Client: What is the target, and where does the binder sit on it?

Consultant: It is a protein-tyrosine-phosphatase from a Clostridiales bacterium, possibly one domain of the full protein. The site combines helical stretches with loops, and includes aromatic side chains beside acidic and basic ones.

Client: The target sequence is MVKVMFVCHGNICRSPMAEYIFSHLVAQKGVQDRILISSSAVSREEIGNDVYPPAKRELKEHGVPCPPRAARRITPREIEEYDYILCMDASNLRYLAAISPLATGKAALFGEYGLQGKEIEDPWYSGRFSRVFDEILLCCQNFLIVLEQKGVFN

The starting nanobody is QVKLEESGGGLVQAGGSLRLSCAASERTFRIDAMAWFRQAPGAEREFVAVIRWSDGSTYYADSVKGRFTISRDNAKVTVYLQMNNLKREDTAVYFCAVIRKKRISGGSEPERYWGQGTQVTVSS

Here is the predicted structure of the unmutated complex.
Amino acid sequence: MVKVMFVCHGNICRSPMAEYIFSHLVAQKGVQDRILISSSAVSREEIGNDVYPPAKRELKEHGVPCPPRAARRITPREIEEYDYILCMDASNLRYLAAISPLATGKAALFGEYGLQGKEIEDPWYSGRFSRVFDEILLCCQNFLIVLEQKGVFN
Amino acid sequence: QVKLEESGGGLVQAGGSLRLSCAASERTFRIDAMAWFRQAPGAEREFVAVIRWSDGSTYYADSVKGRFTISRDNAKVTVYLQMNNLKREDTAVYFCAVIRKKRISGGSEPERYWGQGTQVTVSS
Repeated sequence: MVKVMFVCHGNICRSPMAEYIFSHLVAQKGVQDRILISSSAVSREEIGNDVYPPAKRELKEHGVPCPPRAARRITPREIEEYDYILCMDASNLRYLAAISPLATGKAALFGEYGLQGKEIEDPWYSGRFSRVFDEILLCCQNFLIVLEQKGVFN
Repeated sequence: QVKLEESGGGLVQAGGSLRLSCAASERTFRIDAMAWFRQAPGAEREFVAVIRWSDGSTYYADSVKGRFTISRDNAKVTVYLQMNNLKREDTAVYFCAVIRKKRISGGSEPERYWGQGTQVTVSS
């Protein structure tokens, strides 16, 4: 079973959007039992909080299920155990390396999967939730293709 | 309460540069981020750049990335926007903002405090 962790600063906007969008695509493919999909933060700032309401609204507008959950911080054990650790920006990568040296060389920018390595902005500050949704969806679609080509679901 | 003083706007030729600055008047006002937004004639105010106060992380709109740089002086509670290779499309009123986390039931919300704006005009 392959394990995928989406990571952002607070685990209330970008990483839960990625988790739920990717989970939705995986379920549409009927392979949800072959993959574990999770999300977490590098900081403690939002621990316990649900998905930020504008992000939740954006998921709903696109028909993506968004069940209630609490923001949480990634652990060193999860950095070791997960097969893919996918970050939104360079700050996330720096925080991860400080949490565990095993993150170096394992964690990658999610934008590598369709945005040519471009960072995905924090919409909590920018207000651009629709744009962030579109970028995450593109990356999810391309990442799913990569996993299929690697035989992850076989 | 917090008053923001933008400066550095003006008329500049395409390809030129300007440096905007914005100082917050209240040193004890808790700040979570400072940002620049802009509003062209007939358009809605749009995001340009933000710097998070706790760790200095920056984010940019795609239209300005690589040309604009946001920076700060924590001691002066001042944010700067270095604008290089200016284009006609950059013509707008530029607004400085202070962003605070406002605690609400079950989370937090950005509360934005705006300056009065400074005009940037890029001639062809």

How should I read your answers?

Consultant: All structures and effects here come from a prediction model, so real binding could differ. Numbering runs sequentially along each chain, with no antibody scheme. Each design is compared with the parent sequence, the best so far. Changes are always in the binder, and I mark the other chain's residues as the target's.

Client: What does E109→I do in CDR3?

Consultant: The predicted effect is neutral, so the parent sequence stays. Glutamate hydrogen-bonds to target Y52 and rests against it, while isoleucine keeps only the packing. Hydrogen bonds appear from binder D55 to target S91 and from the binder's S108 backbone to target W124, with no net benefit.

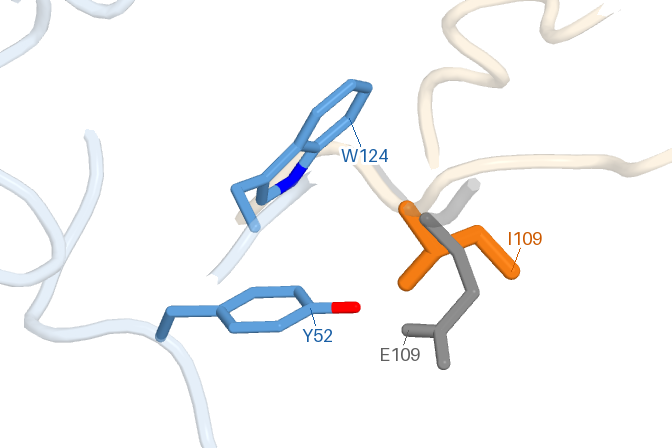
E109→I beside target Y52 and W124, with the old side chain gray, the new one orange and target residues blue. The close-ups each come from a single predicted structure, whose polar contacts are dashed; the description keeps to bonds found in a majority of the models.

Client: And S57→V, in CDR2?

Consultant: This is predicted to stabilize the complex, and it enters the parent sequence. Serine's hydrogen bond to target S91 gives way to valine packing against the same residue. Binder E109 also loses its hydrogen bond to target Y52. A small nonpolar group may suit this helix surface better than a hydroxyl, which is costly to strip of water.

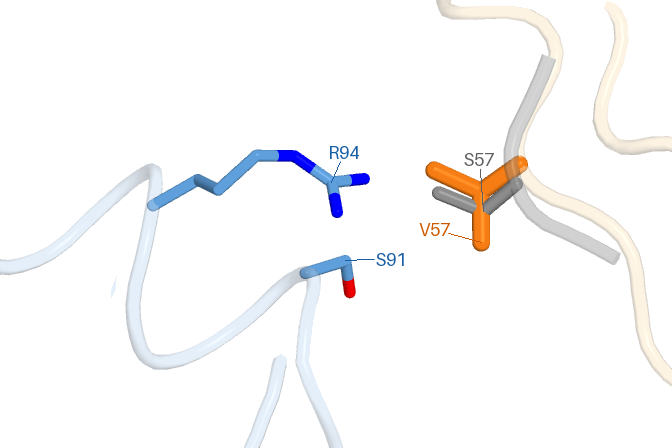
S57→V with target S91 and R94.

Client: What about I99→P + P110→L, both in CDR3?

Consultant: The predicted effect is negative. Proline at 99 settles against target W124, which isoleucine only grazes, but leucine at 110 reaches just W124 where proline also meets target Y52. The binder's K101 salt bridge to target E45 and S108 hydrogen bond to target E46 disappear. Moving a proline may reshape the loop, though neither change can be blamed alone.

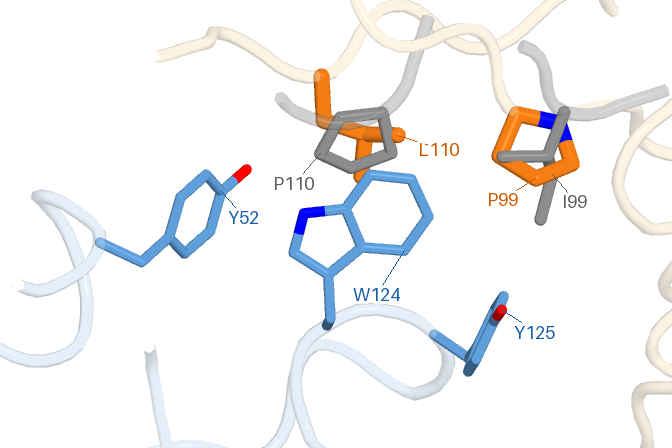
I99→P + P110→L with target Y52, W124 and Y125.

Client: How does R103→Y + E109→Q fare?

Consultant: No real change is predicted. In CDR3, arginine 103 has no lasting contact, and tyrosine merely brushes target E45. Glutamine at 109 lies against target Y52 as glutamate does, suggesting that this contact needs no charge.

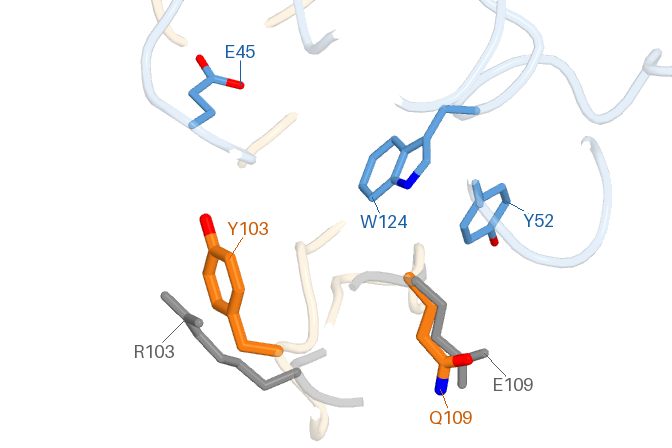
R103→Y + E109→Q with target E45, Y52 and W124.

Client: What happens with V57→I + P110→I?

Consultant: The pair is predicted to destabilize the complex. Isoleucine at 57 still meets target S91. At 110 it holds target W124 but loses target Y52, as does binder E109, and added packing of binder K101 on target E46 does not compensate. Both designs replacing P110 do worse, which points to the proline, although each carries a second change.

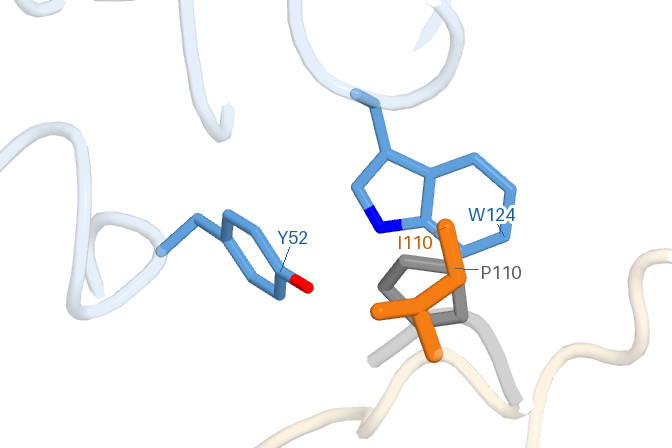
P110→I with target Y52 and W124.

Client: And K101→W by itself, in CDR3?

Consultant: Its predicted effect is strongly negative. Lysine forms salt bridges with target E45 and E46 while lying against target W124. Tryptophan packs against E45 and W124 but cannot pair with the acids, and a new hydrogen bond from binder R103 to the target's E45 backbone is no substitute. This acidic loop appears to need the positive charge.

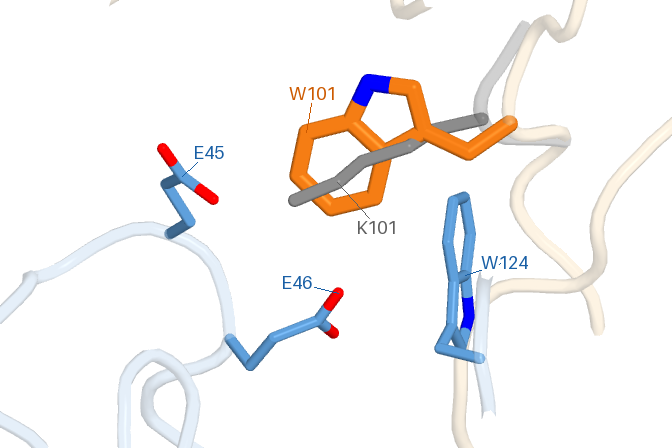
K101→W with target E45, E46 and W124.

Client: What about S108→N + E109→I?

Consultant: Here the predicted effect is positive, and both are carried forward. Asparagine keeps serine's hydrogen bond to target E46, adds packing against it, and bonds through its backbone to target W124. Isoleucine stays on target Y52, and binder D62 gains packing on target R131. Since E109→I is neutral on the starting sequence, the longer polar side chain at 108 is the likelier contributor, but it is not tested alone.

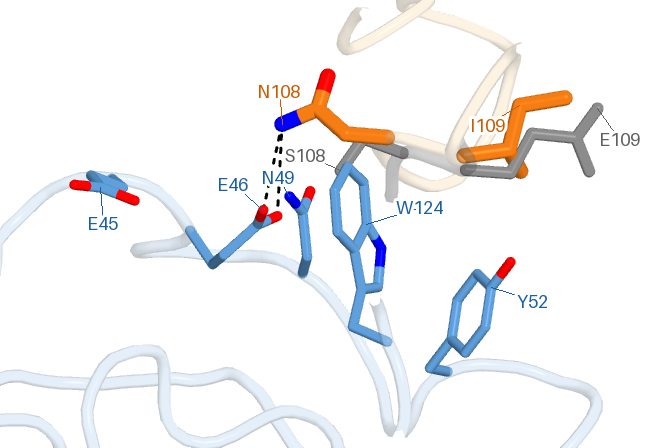
S108→N + E109→I with target E46, Y52 and W124.

Client: In CDR2, what does R52→G + Y59→L do?

Consultant: It is predicted to destabilize the complex severely. Arginine rests against target H9 and Y125, and glycine touches neither. Leucine at 59 keeps tyrosine's contact with target E121 and D122 and reaches Y125, but drops the hydrogen bond and packing with target D89. Binder K65 gains a salt bridge to target E119, while D62 loses its packing on target R131. The space arginine vacates is a plausible cause, though either change could matter.

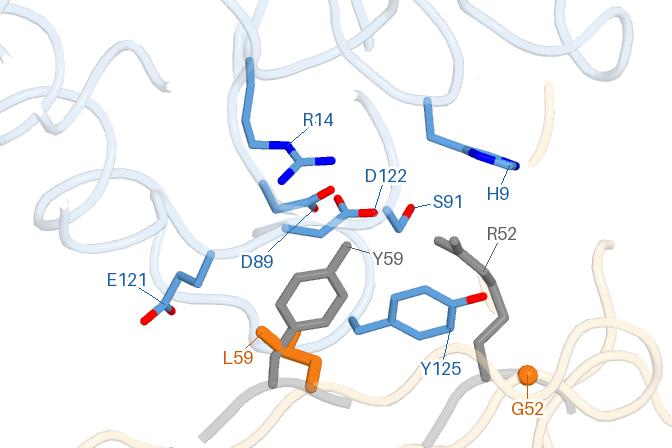
R52→G + Y59→L with target H9, D89, E121, D122 and Y125.

Client: How about D55→Y + K101→T?

Consultant: The predicted effect is negative, and large. In CDR2, tyrosine replaces aspartate's hydrogen bond to target Y95 with packing. Threonine at 101 loses the salt bridges to target E45 and E46 and hardly reaches target W124. Binder R52 gains polar contacts with target H9, E45 and Y125 without rescuing the design. Losing the lysine could explain this, as with K101→W, so the effect of D55→Y stays unknown.

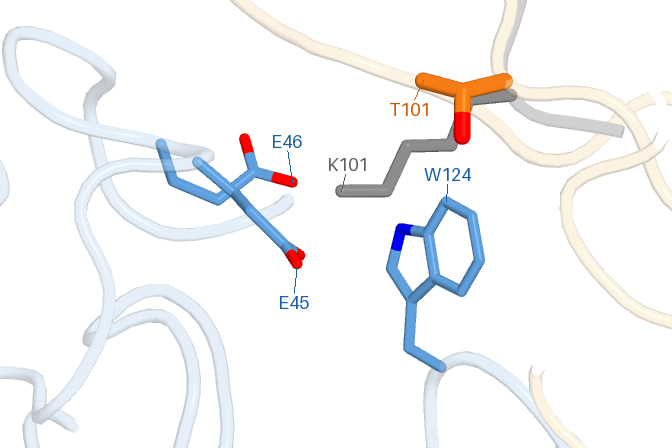
K101→T with target E45, E46 and W124.

Client: What does I109→V give?

Consultant: A neutral predicted effect, leaving isoleucine in place. The shorter valine only grazes target Y52 and W124, so even close packing on Y52 seems optional from this position.

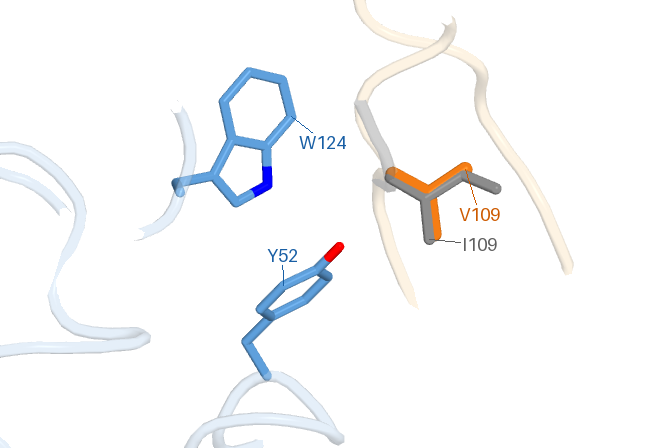
I109→V with target Y52 and W124.

Client: And Y59→D + I99→G?

Consultant: Together they are predicted to destabilize the complex greatly. The binder can no longer be placed reliably, so there are no new contacts to read. In the parent sequence, tyrosine 59 lies against target D89, E121 and D122, which might repel an aspartate. Glycine in place of isoleucine 99, near target W124 and Y125, might also loosen CDR3.

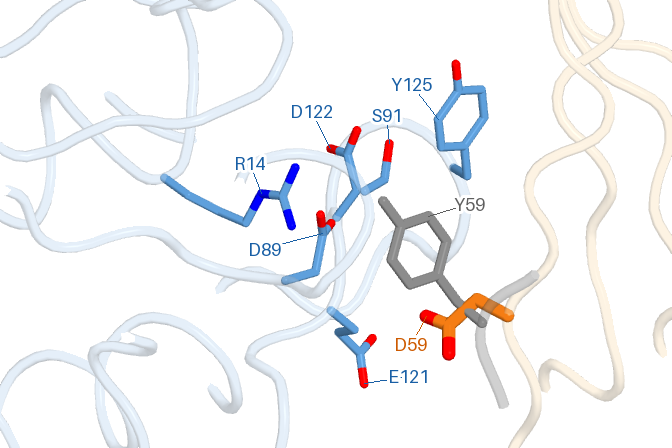
Y59→D with target D89, E121 and D122.

Client: What comes of R52→L + R112→Q?

Consultant: A strongly negative predicted effect. Leucine at 52 keeps contact with target Y125 but loses target H9. In CDR3, glutamine at 112 gives up arginine's hydrogen bond to the target's Y125 backbone. Both designs lacking R52 lose the H9 contact and suffer heavily, which implicates that arginine without isolating it.

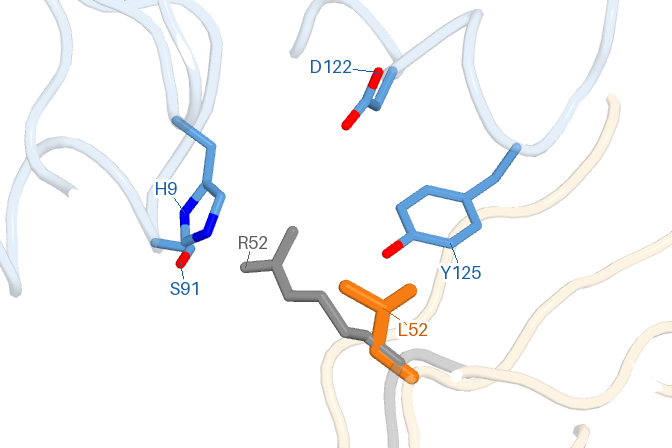
R52→L with target H9 and Y125.

Client: What about R30→S + Y59→S?

Consultant: This design is predicted to stabilize the complex and becomes the parent sequence. Position 30, in CDR1, makes no lasting contact either way. Serine at 59 sheds tyrosine's contacts with target D89 and D122 and just brushes target E121. Binder D32 now packs against and hydrogen-bonds to target Y125, though it nears the like-charged target E45. The binder's R52 loses its packing on Y125, and its D62 on target R131. Perhaps a small neutral residue at 59 lets the binder settle differently, but the credit belongs to the pair.

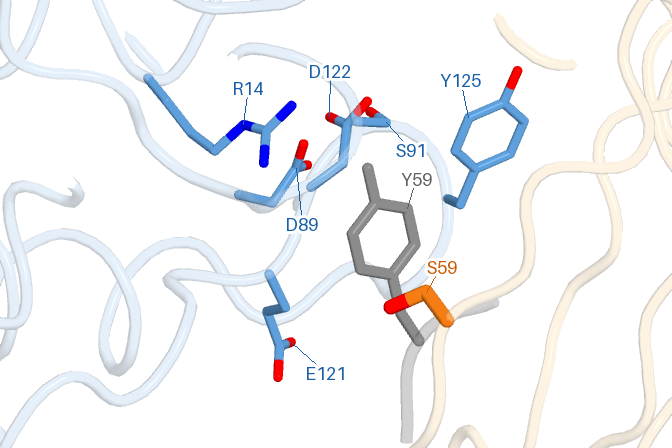
Y59→S with target D89, E121, D122 and Y125.

Client: How does R103→S + S105→P do?

Consultant: The predicted effect is neutral. Neither CDR3 position holds onto the target before or after. Binder I99, which packs on target W124 in the current parent sequence, loses that contact at no evident cost.

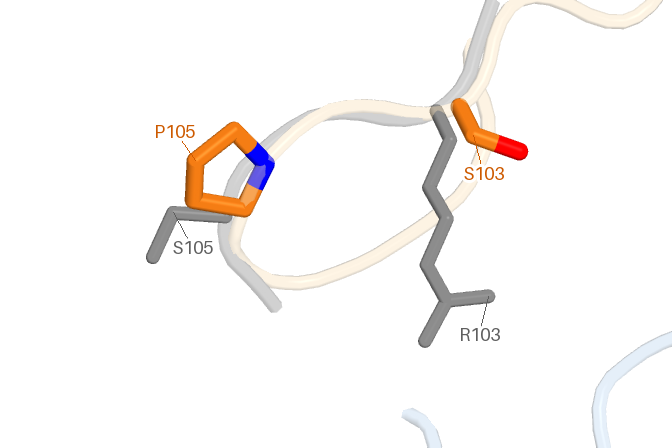
R103→S + S105→P, with no target residue near enough to draw.

Client: And S105→P alone?

Consultant: Again, the complex is predicted to be about as stable. Position 105 stays clear of the target, and binder I99 again slips off target W124. This part of the loop seems to tolerate proline without benefiting.

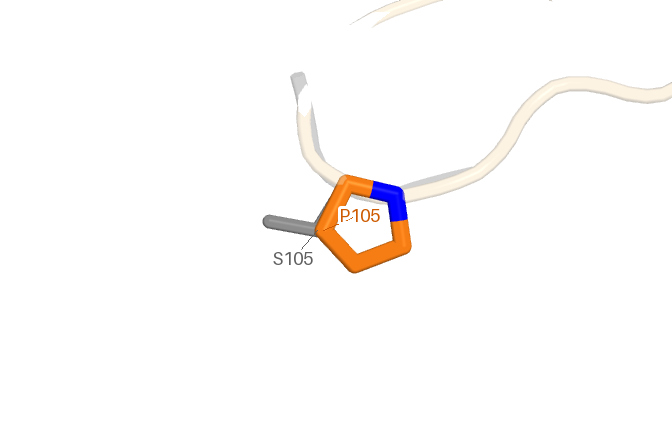
S105→P, with no target residue close enough to show.

Client: What does G107→K + R112→H do?

Consultant: It is predicted neither to stabilize nor to destabilize the complex. In CDR3, glycine 107 skims target N49, whereas lysine packs against target P53. Histidine at 112 loses the hydrogen bond to the target's Y125 backbone, and binder P110 loses target Y52. Unless the lysine compensates, both contacts are dispensable. That further implicates R52 in the earlier losses, and suggests P110 may matter more for loop shape than for touching Y52.

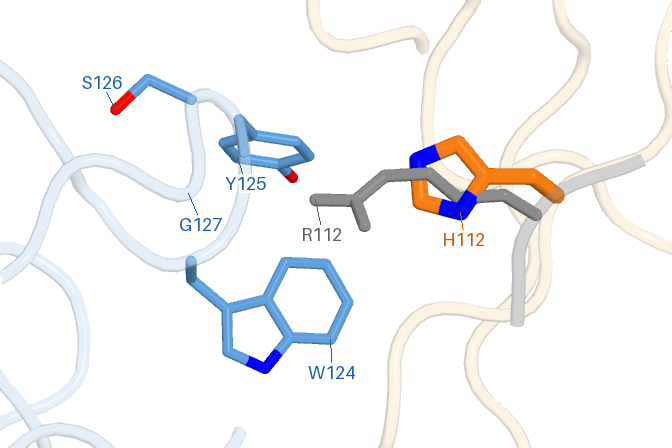
R112→H with target W124, Y125, S126 and G127.

Client: What about I99→V + I109→Q?

Consultant: The predicted effect is essentially nil. Valine keeps isoleucine's packing on target W124, and glutamine keeps the packing on target Y52, so the substitutes appear to do the same jobs.

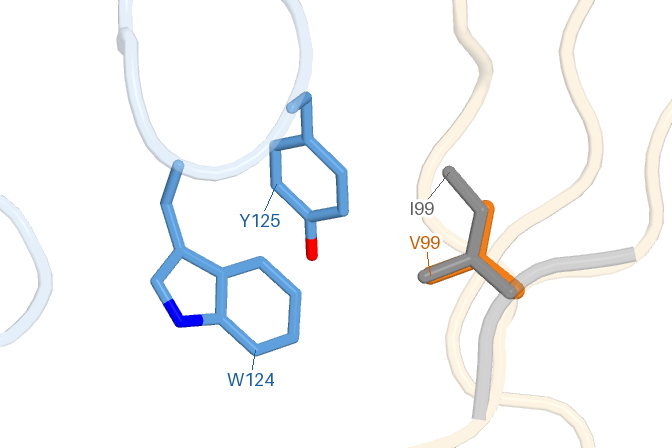
I99→V with target W124 and Y125.

Client: And I99→L + G107→S?

Consultant: These are predicted to destabilize the complex. Leucine packs on target Y125 instead of W124, and binder D32 loses its hydrogen bond and packing with Y125. Serine at 107 meets target P53, and binder R103 gains a hydrogen bond to target N49. Leucine branches farther from the backbone than isoleucine or valine and may crowd out D32, though the serine could contribute.

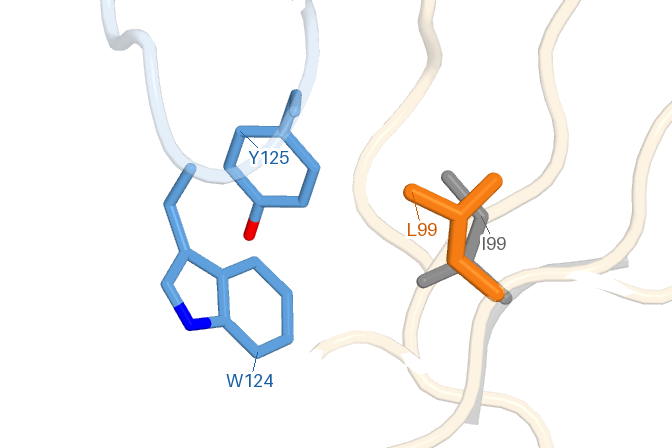
I99→L with target W124 and Y125.

Client: Which design is best overall?

Consultant: The one carrying R30→S + S57→V + Y59→S + S108→N + E109→I. It is predicted to stabilize the complex greatly relative to the start, with a confidently modelled interface.

Its sequence is QVKLEESGGGLVQAGGSLRLSCAASERTFSIDAMAWFRQAPGAEREFVAVIRWSDGVTSYADSVKGRFTISRDNAKVTVYLQMNNLKREDTAVYFCAVIRKKRISGGNIPERYWGQGTQVTVSS

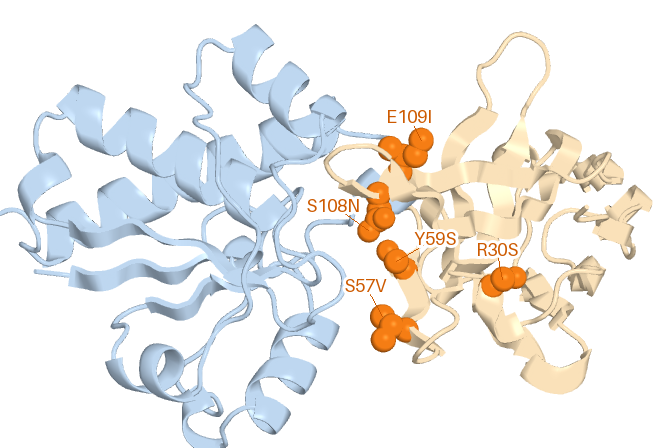
The whole final complex, with the target pale blue, the binder pale orange and side chains that differ from the start as orange spheres.

Client: So what does this target want from a binder?

Consultant: The predictions favor a positive charge at binder 101, facing target E45 and E46, which is the clearest requirement. They also favor close cover of the target's aromatic W124 and Y125, supplied by binder D32, A33, V50, P110 and a beta-branched isoleucine or valine at 99. Binder 57 prefers valine to serine against target S91. Paired changes support arginine at 52 against target H9, asparagine at 108 beside target E46, and a small neutral serine at 59. Binder D62 pairs with target K118 and R131, and F47 rests on target S126, but neither is tested. Binder 103, 105 and 109 appear tolerant.

The predictions argue against removing the charge at 101 and, less certainly, against replacing R52 or P110, putting an acid at 59 beside the target's acids, or using glycine, proline or leucine at 99.